# Fitting a minibinder to a DUF7848 protein

The target was a DUF7848 domain-containing protein from Streptomyces, possibly a single domain of it. Its binding site centred on an exposed β-strand, together with neighbouring strands and loops.

Target sequence: MSRQTFKFADWTTTPDPKASATYSVFCRDSLNGADDDRNEDAEPCGWSFSVLDDKAEADKQQKAHVEDAGHRFFVEVSTCPTVVTPPPGSVLAGRLARLERATR

Starting minibinder, 93 residues: SLSPAEVALRRIRALLEKLDIPVSPFFLAGLPPEVLEKLIDALAKIERNYPSGVDRLAIQIQRDKKGRVTKLRIIVKAGGKTEEFDDTFDYSN

In silico complex, binder last:
């Protein structure tokens, strides 16, 4: 167990409530499917779907794409903006609060 | 000087601010100018009709093998209603 694993024990990292997460999903299948499974130049499907904050909607649209196109394989590229918070009452927390008031 | 994409991004950010949408900078990153232009048009219409805000923003894209956008659907939920803006792009030259 490393001493560094204890340095930030009372610190938190949370999703930033003032920013949107992004959920983007991309179809990995070829447009023509199994008939082209030996064709290295097979045309990709090219379908994608992106949504702010609503991961469940991205999941739903992947399933809808399966139903519509028969394409089952996807990749997700998602972002989650975060805020890192020092322990309340710490010297750093007080310093950051004063800086925020000065730059407001 | 700003590229067309940078100009479009600044316009979109202004519209999103008016609509009180918390924007991730990564959502807009890498979108081609033709998509940004359509997003501006869609958001401007939504701002006019639903000035109190937007509940959901989604974008569905179809690309060709060169990665160019061929179909675009922008989906906006506002005022309890869902608005869809559909576009197609032709690159035959």

The binder's first strand paired with the target's exposed strand, forming backbone hydrogen bonds from binder L57, I59, I61 and R63 to target L52, S50, S48 and G46, respectively. The binder's second helix and the loop before it lay alongside.

All structures and binding effects described here were predicted by computation, and none was measured in a laboratory. Each mutant was made from, and compared with, the best design so far, called the template.

## The aromatic pair on the second helix

The replacement F26→A sharply decreased predicted affinity. Binder F26 had rested against target T79, and with only a methyl group in its place, the complex could not be modelled reliably. The ring probably supplied useful nonpolar surface.

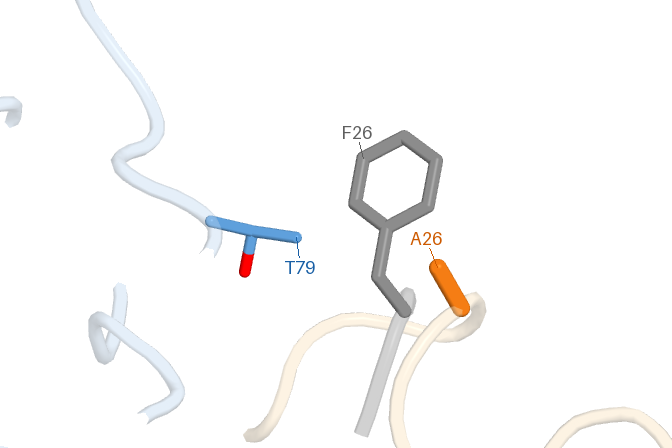
F26→A near target T79, with the mutant laid onto the template's pose; the old side chain is gray, the new one orange and target residues blue. In every panel, a dashed line is a polar contact in that particular model; a bond that most other predictions lack is treated as absent in the text.

Next door, F27→A also ranked far lower. This binder ring had touched target T22, S50, V51 and L52, and without it no convincing binding arrangement emerged. A phenylalanine can span a patch shared by two strands, which alanine was presumably too small to do.

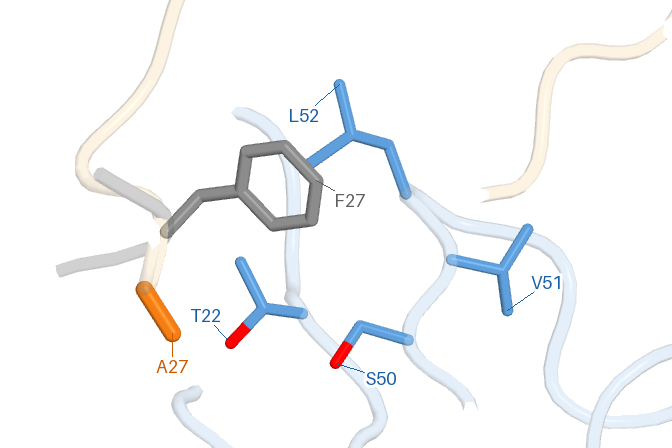
F27→A with target T22, S50, V51 and L52.

## The ends of the pairing strand

With R56→V, predicted binding was greatly reduced. Binder R56 had lain against target V51 and formed salt bridges with target D54 and E57, whereas the mutant's placement was uncertain. Valine suits β-strands, but it apparently lacked the reach and charge called for at this acidic spot.

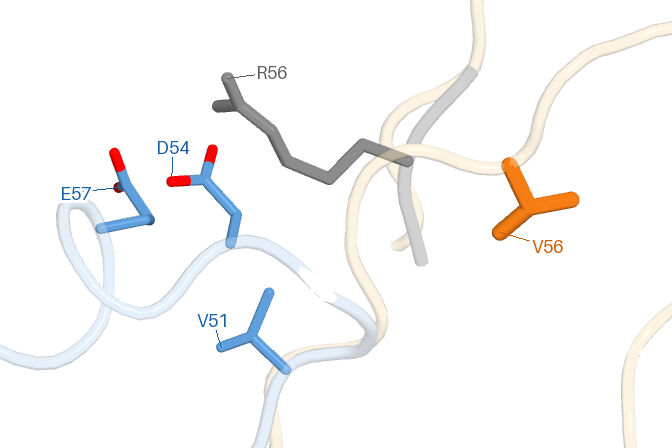
R56→V with target V51, D54 and E57.

At the strand's other end, R63→K increased predicted affinity. Lysine retained the backbone hydrogen bond and packing with target G46 but gave up arginine's hydrogen bond to target S48. Meanwhile, binder K65 gained a salt bridge with target E43, which may have outweighed that loss. This mutant became the template.

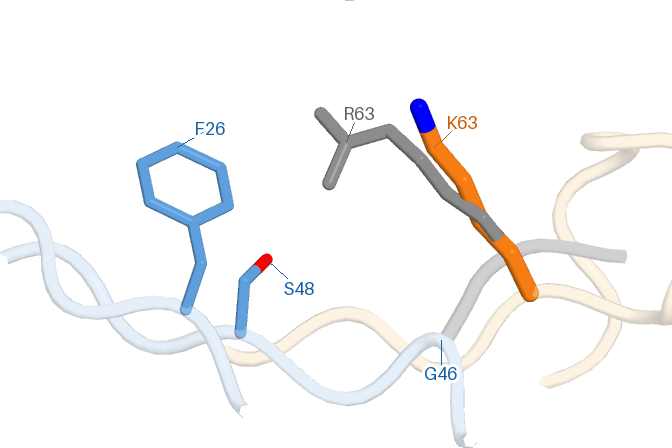
R63→K with the target's F26, G46 and S48.

## The loop before the second helix

The S24→E mutant ranked far lower. Binder S24 had only grazed target S20 and T79, yet glutamate left the binder without a dependable position. A longer, charged side chain may have been hard to accommodate beside these uncharged residues.

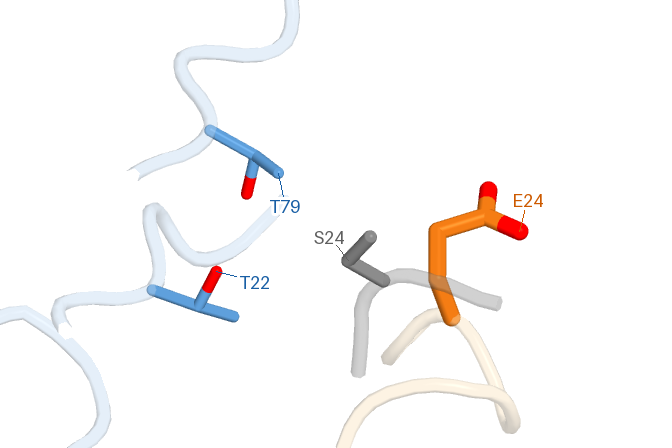
S24→E with target T22 and T79.

## The pairing strand and the scaffold behind it

In the third helix, L39→I caused a large decrease in predicted affinity. Binder L39 had made no consistent contact with the target, so contacts did not explain why the modelled complex became unreliable. Isoleucine branches closer to the backbone than leucine and may have disturbed the binder's own packing.

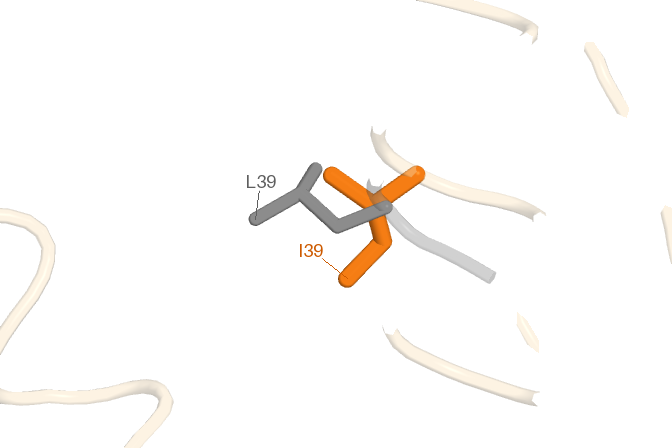
L39→I, with no target residue near enough to draw.

Predicted binding was also much reduced by R73→K, in the second strand. Neither side chain steadily touched the target, but contacts shifted elsewhere. Binder F27 gained packing against target V51, while binder K63 lost its packing against target G46, and binder K65 lost both its packing and its salt bridge with target E43. The replacement seemed to loosen that end of the interface indirectly.

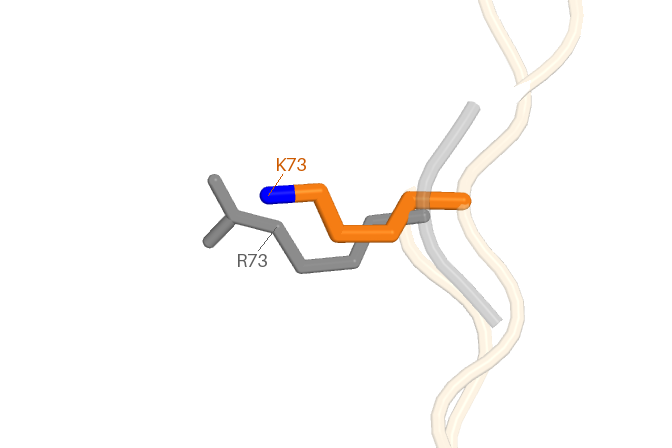
R73→K, with no target residue in drawing range.

On the pairing strand itself, A58→M ranked lower. The binder's alanine had nestled against target F49 and V51, but methionine found no lasting contact. Binder K63 and K65 also stopped packing against target G46 and E43, respectively. The space probably suited a methyl group better than a long side chain.

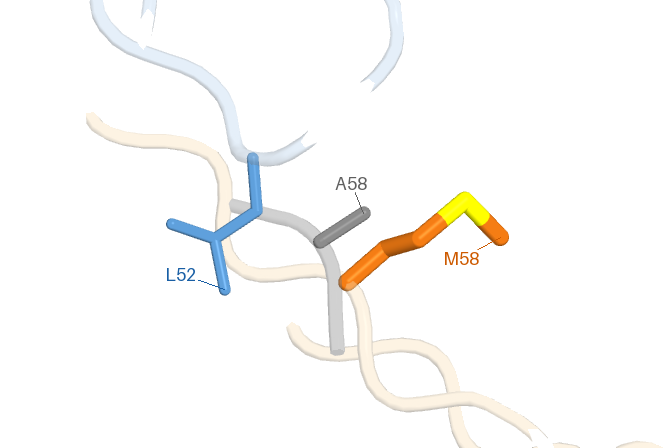
A58→M near target L52, with the template laid onto the mutant's pose.

Back in the third helix, L43→I greatly reduced predicted binding. Binder L43 had no regular partner on the target, leaving the mutant's uncertain placement unexplained by contacts. As at binder position 39, the fold may have depended on leucine's shape.

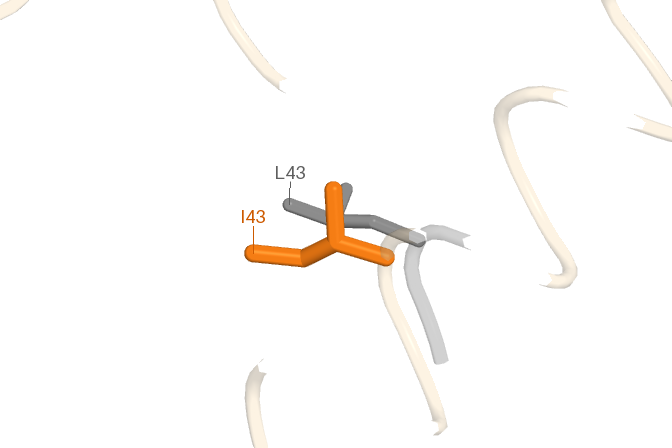
L43→I, with no target residue close enough to show.

## The loop and strand hydrogen bonds

Predicted affinity increased greatly with P22→S. The template's proline had touched target K18 and A19 and made a backbone hydrogen bond with target S20; serine kept all but the K18 contact. Further along the loop, binder V23 gained packing against target T22, and binder S24 against target T79. Removing proline's rigid ring plausibly let the loop settle onto the target. The new template carried P22→S/R63→K.

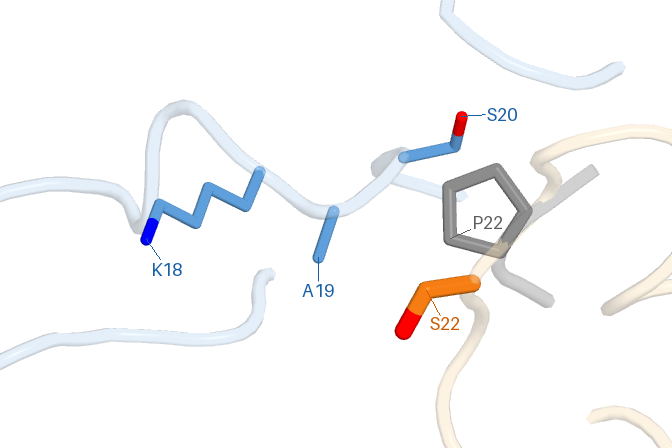
P22→S with target K18, A19 and S20.

The R56→H mutant ranked far below this template. Binder R56 had still formed a salt bridge with target D54, and histidine yielded no trustworthy complex. Histidine is shorter and mostly uncharged at neutral pH, so this result, like that for valine, suggested a need for a long, positive side chain.

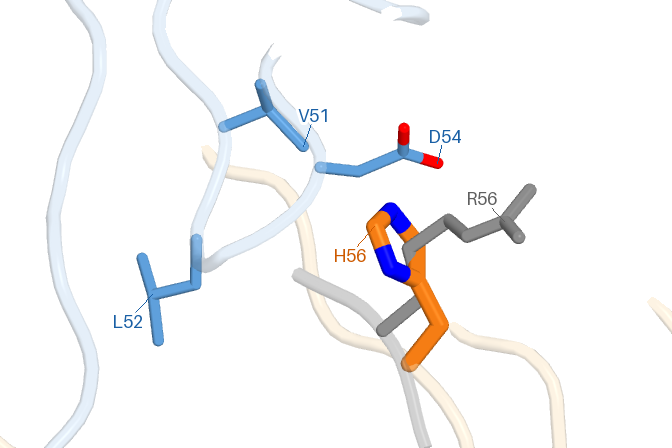
R56→H with target V51, L52 and D54, the mutant laid onto the template's pose.

The adjacent replacement L57→V sharply reduced predicted binding. Binder L57 had both packed against target L52 and shared a backbone hydrogen bond with it, but the mutant could not be placed with confidence. Valine offers the same backbone groups, which pointed to its shorter, differently branched side chain as the likely cause.

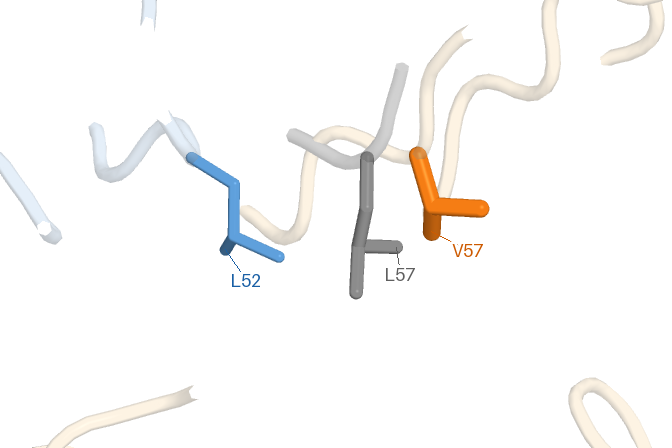
L57→V with target L52, the mutant laid onto the template's pose.

With S22→N, predicted binding was essentially unchanged. Asparagine made the same contact with target A19 and the same backbone hydrogen bond with target S20. This supported the idea that the earlier gain came from removing proline more than from any special property of serine. The template kept S22.

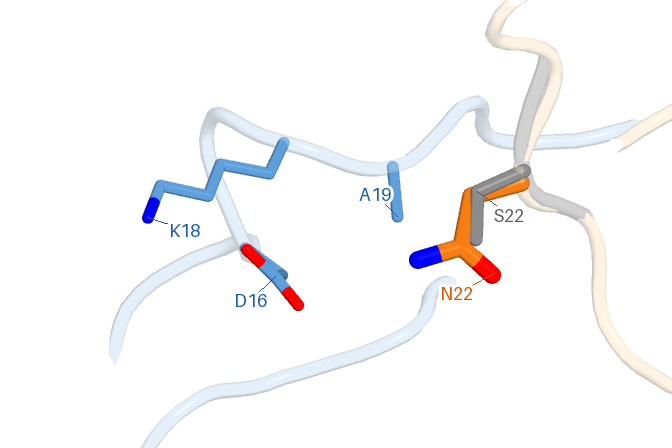
S22→N with target D16, K18 and A19.

On the pairing strand, I61→V decreased predicted affinity steeply. Binder I61 had engaged the target only through a backbone hydrogen bond with S48, so contacts did not explain why losing one carbon left the binding arrangement in doubt. The side chain may have braced the strand from within the binder.

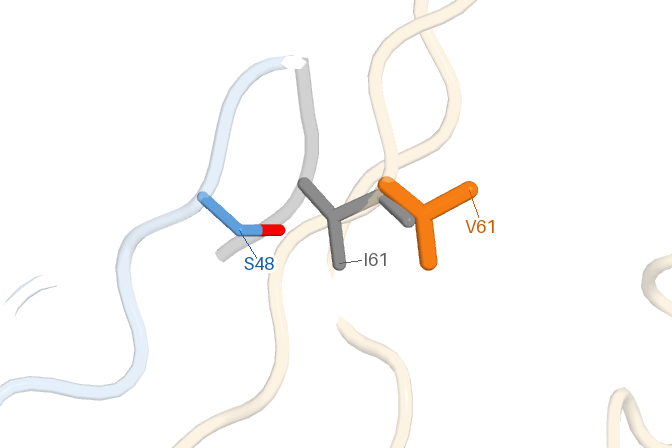
I61→V with target S48, the mutant laid onto the template's pose.

## Side chains along the loop

The replacement I21→V ranked far lower. Binder I21 had just brushed target L52, and the valine mutant had no well-defined place on the target. So light a contact seemed insufficient to account for the effect.

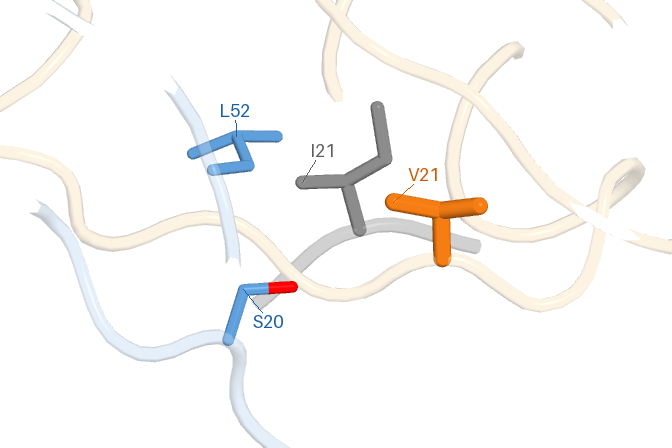
I21→V with target S20 and L52.

At the same position, I21→M strongly reduced predicted binding. The light touch on target L52 again gave way to an uncertain complex. Since neither a smaller nor a more flexible nonpolar residue served, isoleucine's particular shape probably helped to position the loop.

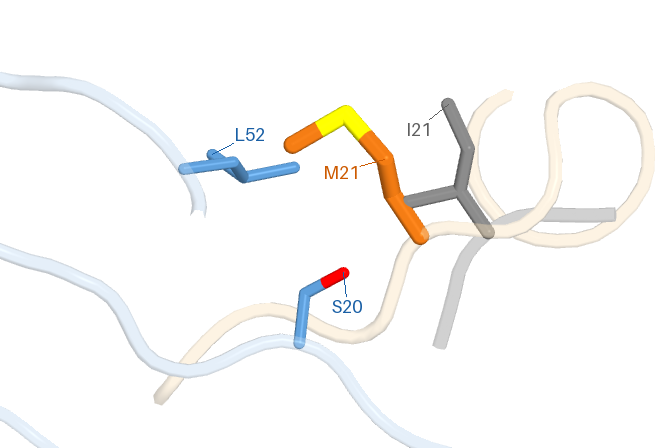
I21→M with target S20 and L52.

For S24→N, the decrease in predicted affinity was large. Binder S24 had rested against target T79 in this template, and asparagine produced no reliable bound model. Because neutral asparagine and charged glutamate both fared poorly, size or the loss of serine's hydroxyl was a likelier explanation than charge alone.

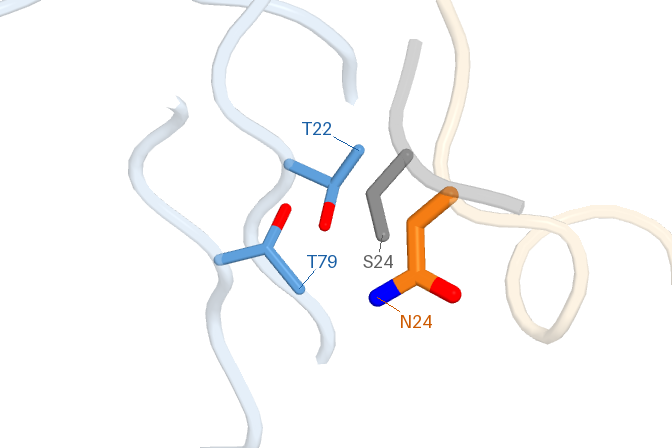
S24→N with target T22 and T79.

## The assembled interface

The best design overall carried P22→S/R63→K. It ranked far higher than the starting minibinder, and its interface was predicted with confidence.

Final sequence: SLSPAEVALRRIRALLEKLDISVSPFFLAGLPPEVLEKLIDALAKIERNYPSGVDRLAIQIQKDKKGRVTKLRIIVKAGGKTEEFDDTFDYSN

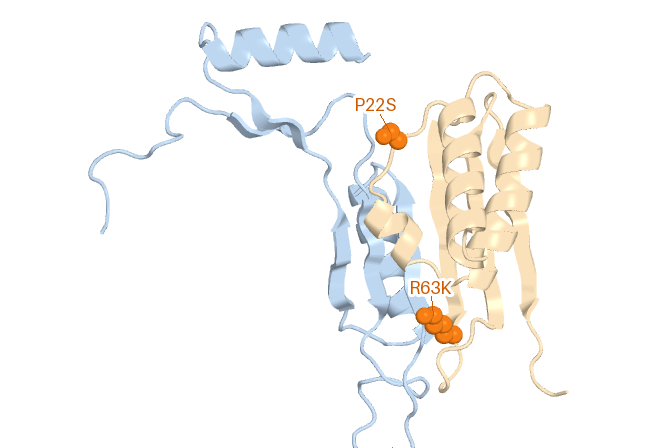
The whole final complex, with the target pale blue, the binder pale orange and the side chains changed by P22→S/R63→K as orange spheres.

The predictions favored a binder strand whose positions 57, 59, 61 and 63 paired with the target backbone from L52 to G46. Along it, they preferred a long, positive arginine at 56 for target D54, leucine at 57 against target L52, and a small alanine at 58 against target F49 and V51. Isoleucine was preferred to valine at 61, and lysine to arginine at 63, with binder K65 beside target E43.

Next to the strand, they favored an aromatic ring at binder position 27 over target T22, S50 and L52, serine or asparagine in place of proline at binder position 22, and a small serine at 24. Binder F26 also mattered in the starting design, although it was not among the final contacts.

The changes to avoid, by these predictions, were trimming either ring to alanine, removing the charge at binder position 56, and enlarging 24 or 58. Even conservative replacements of binder I21, L39, L43 and R73 ranked far lower, so having little or no contact with the target did not make a position safe to change.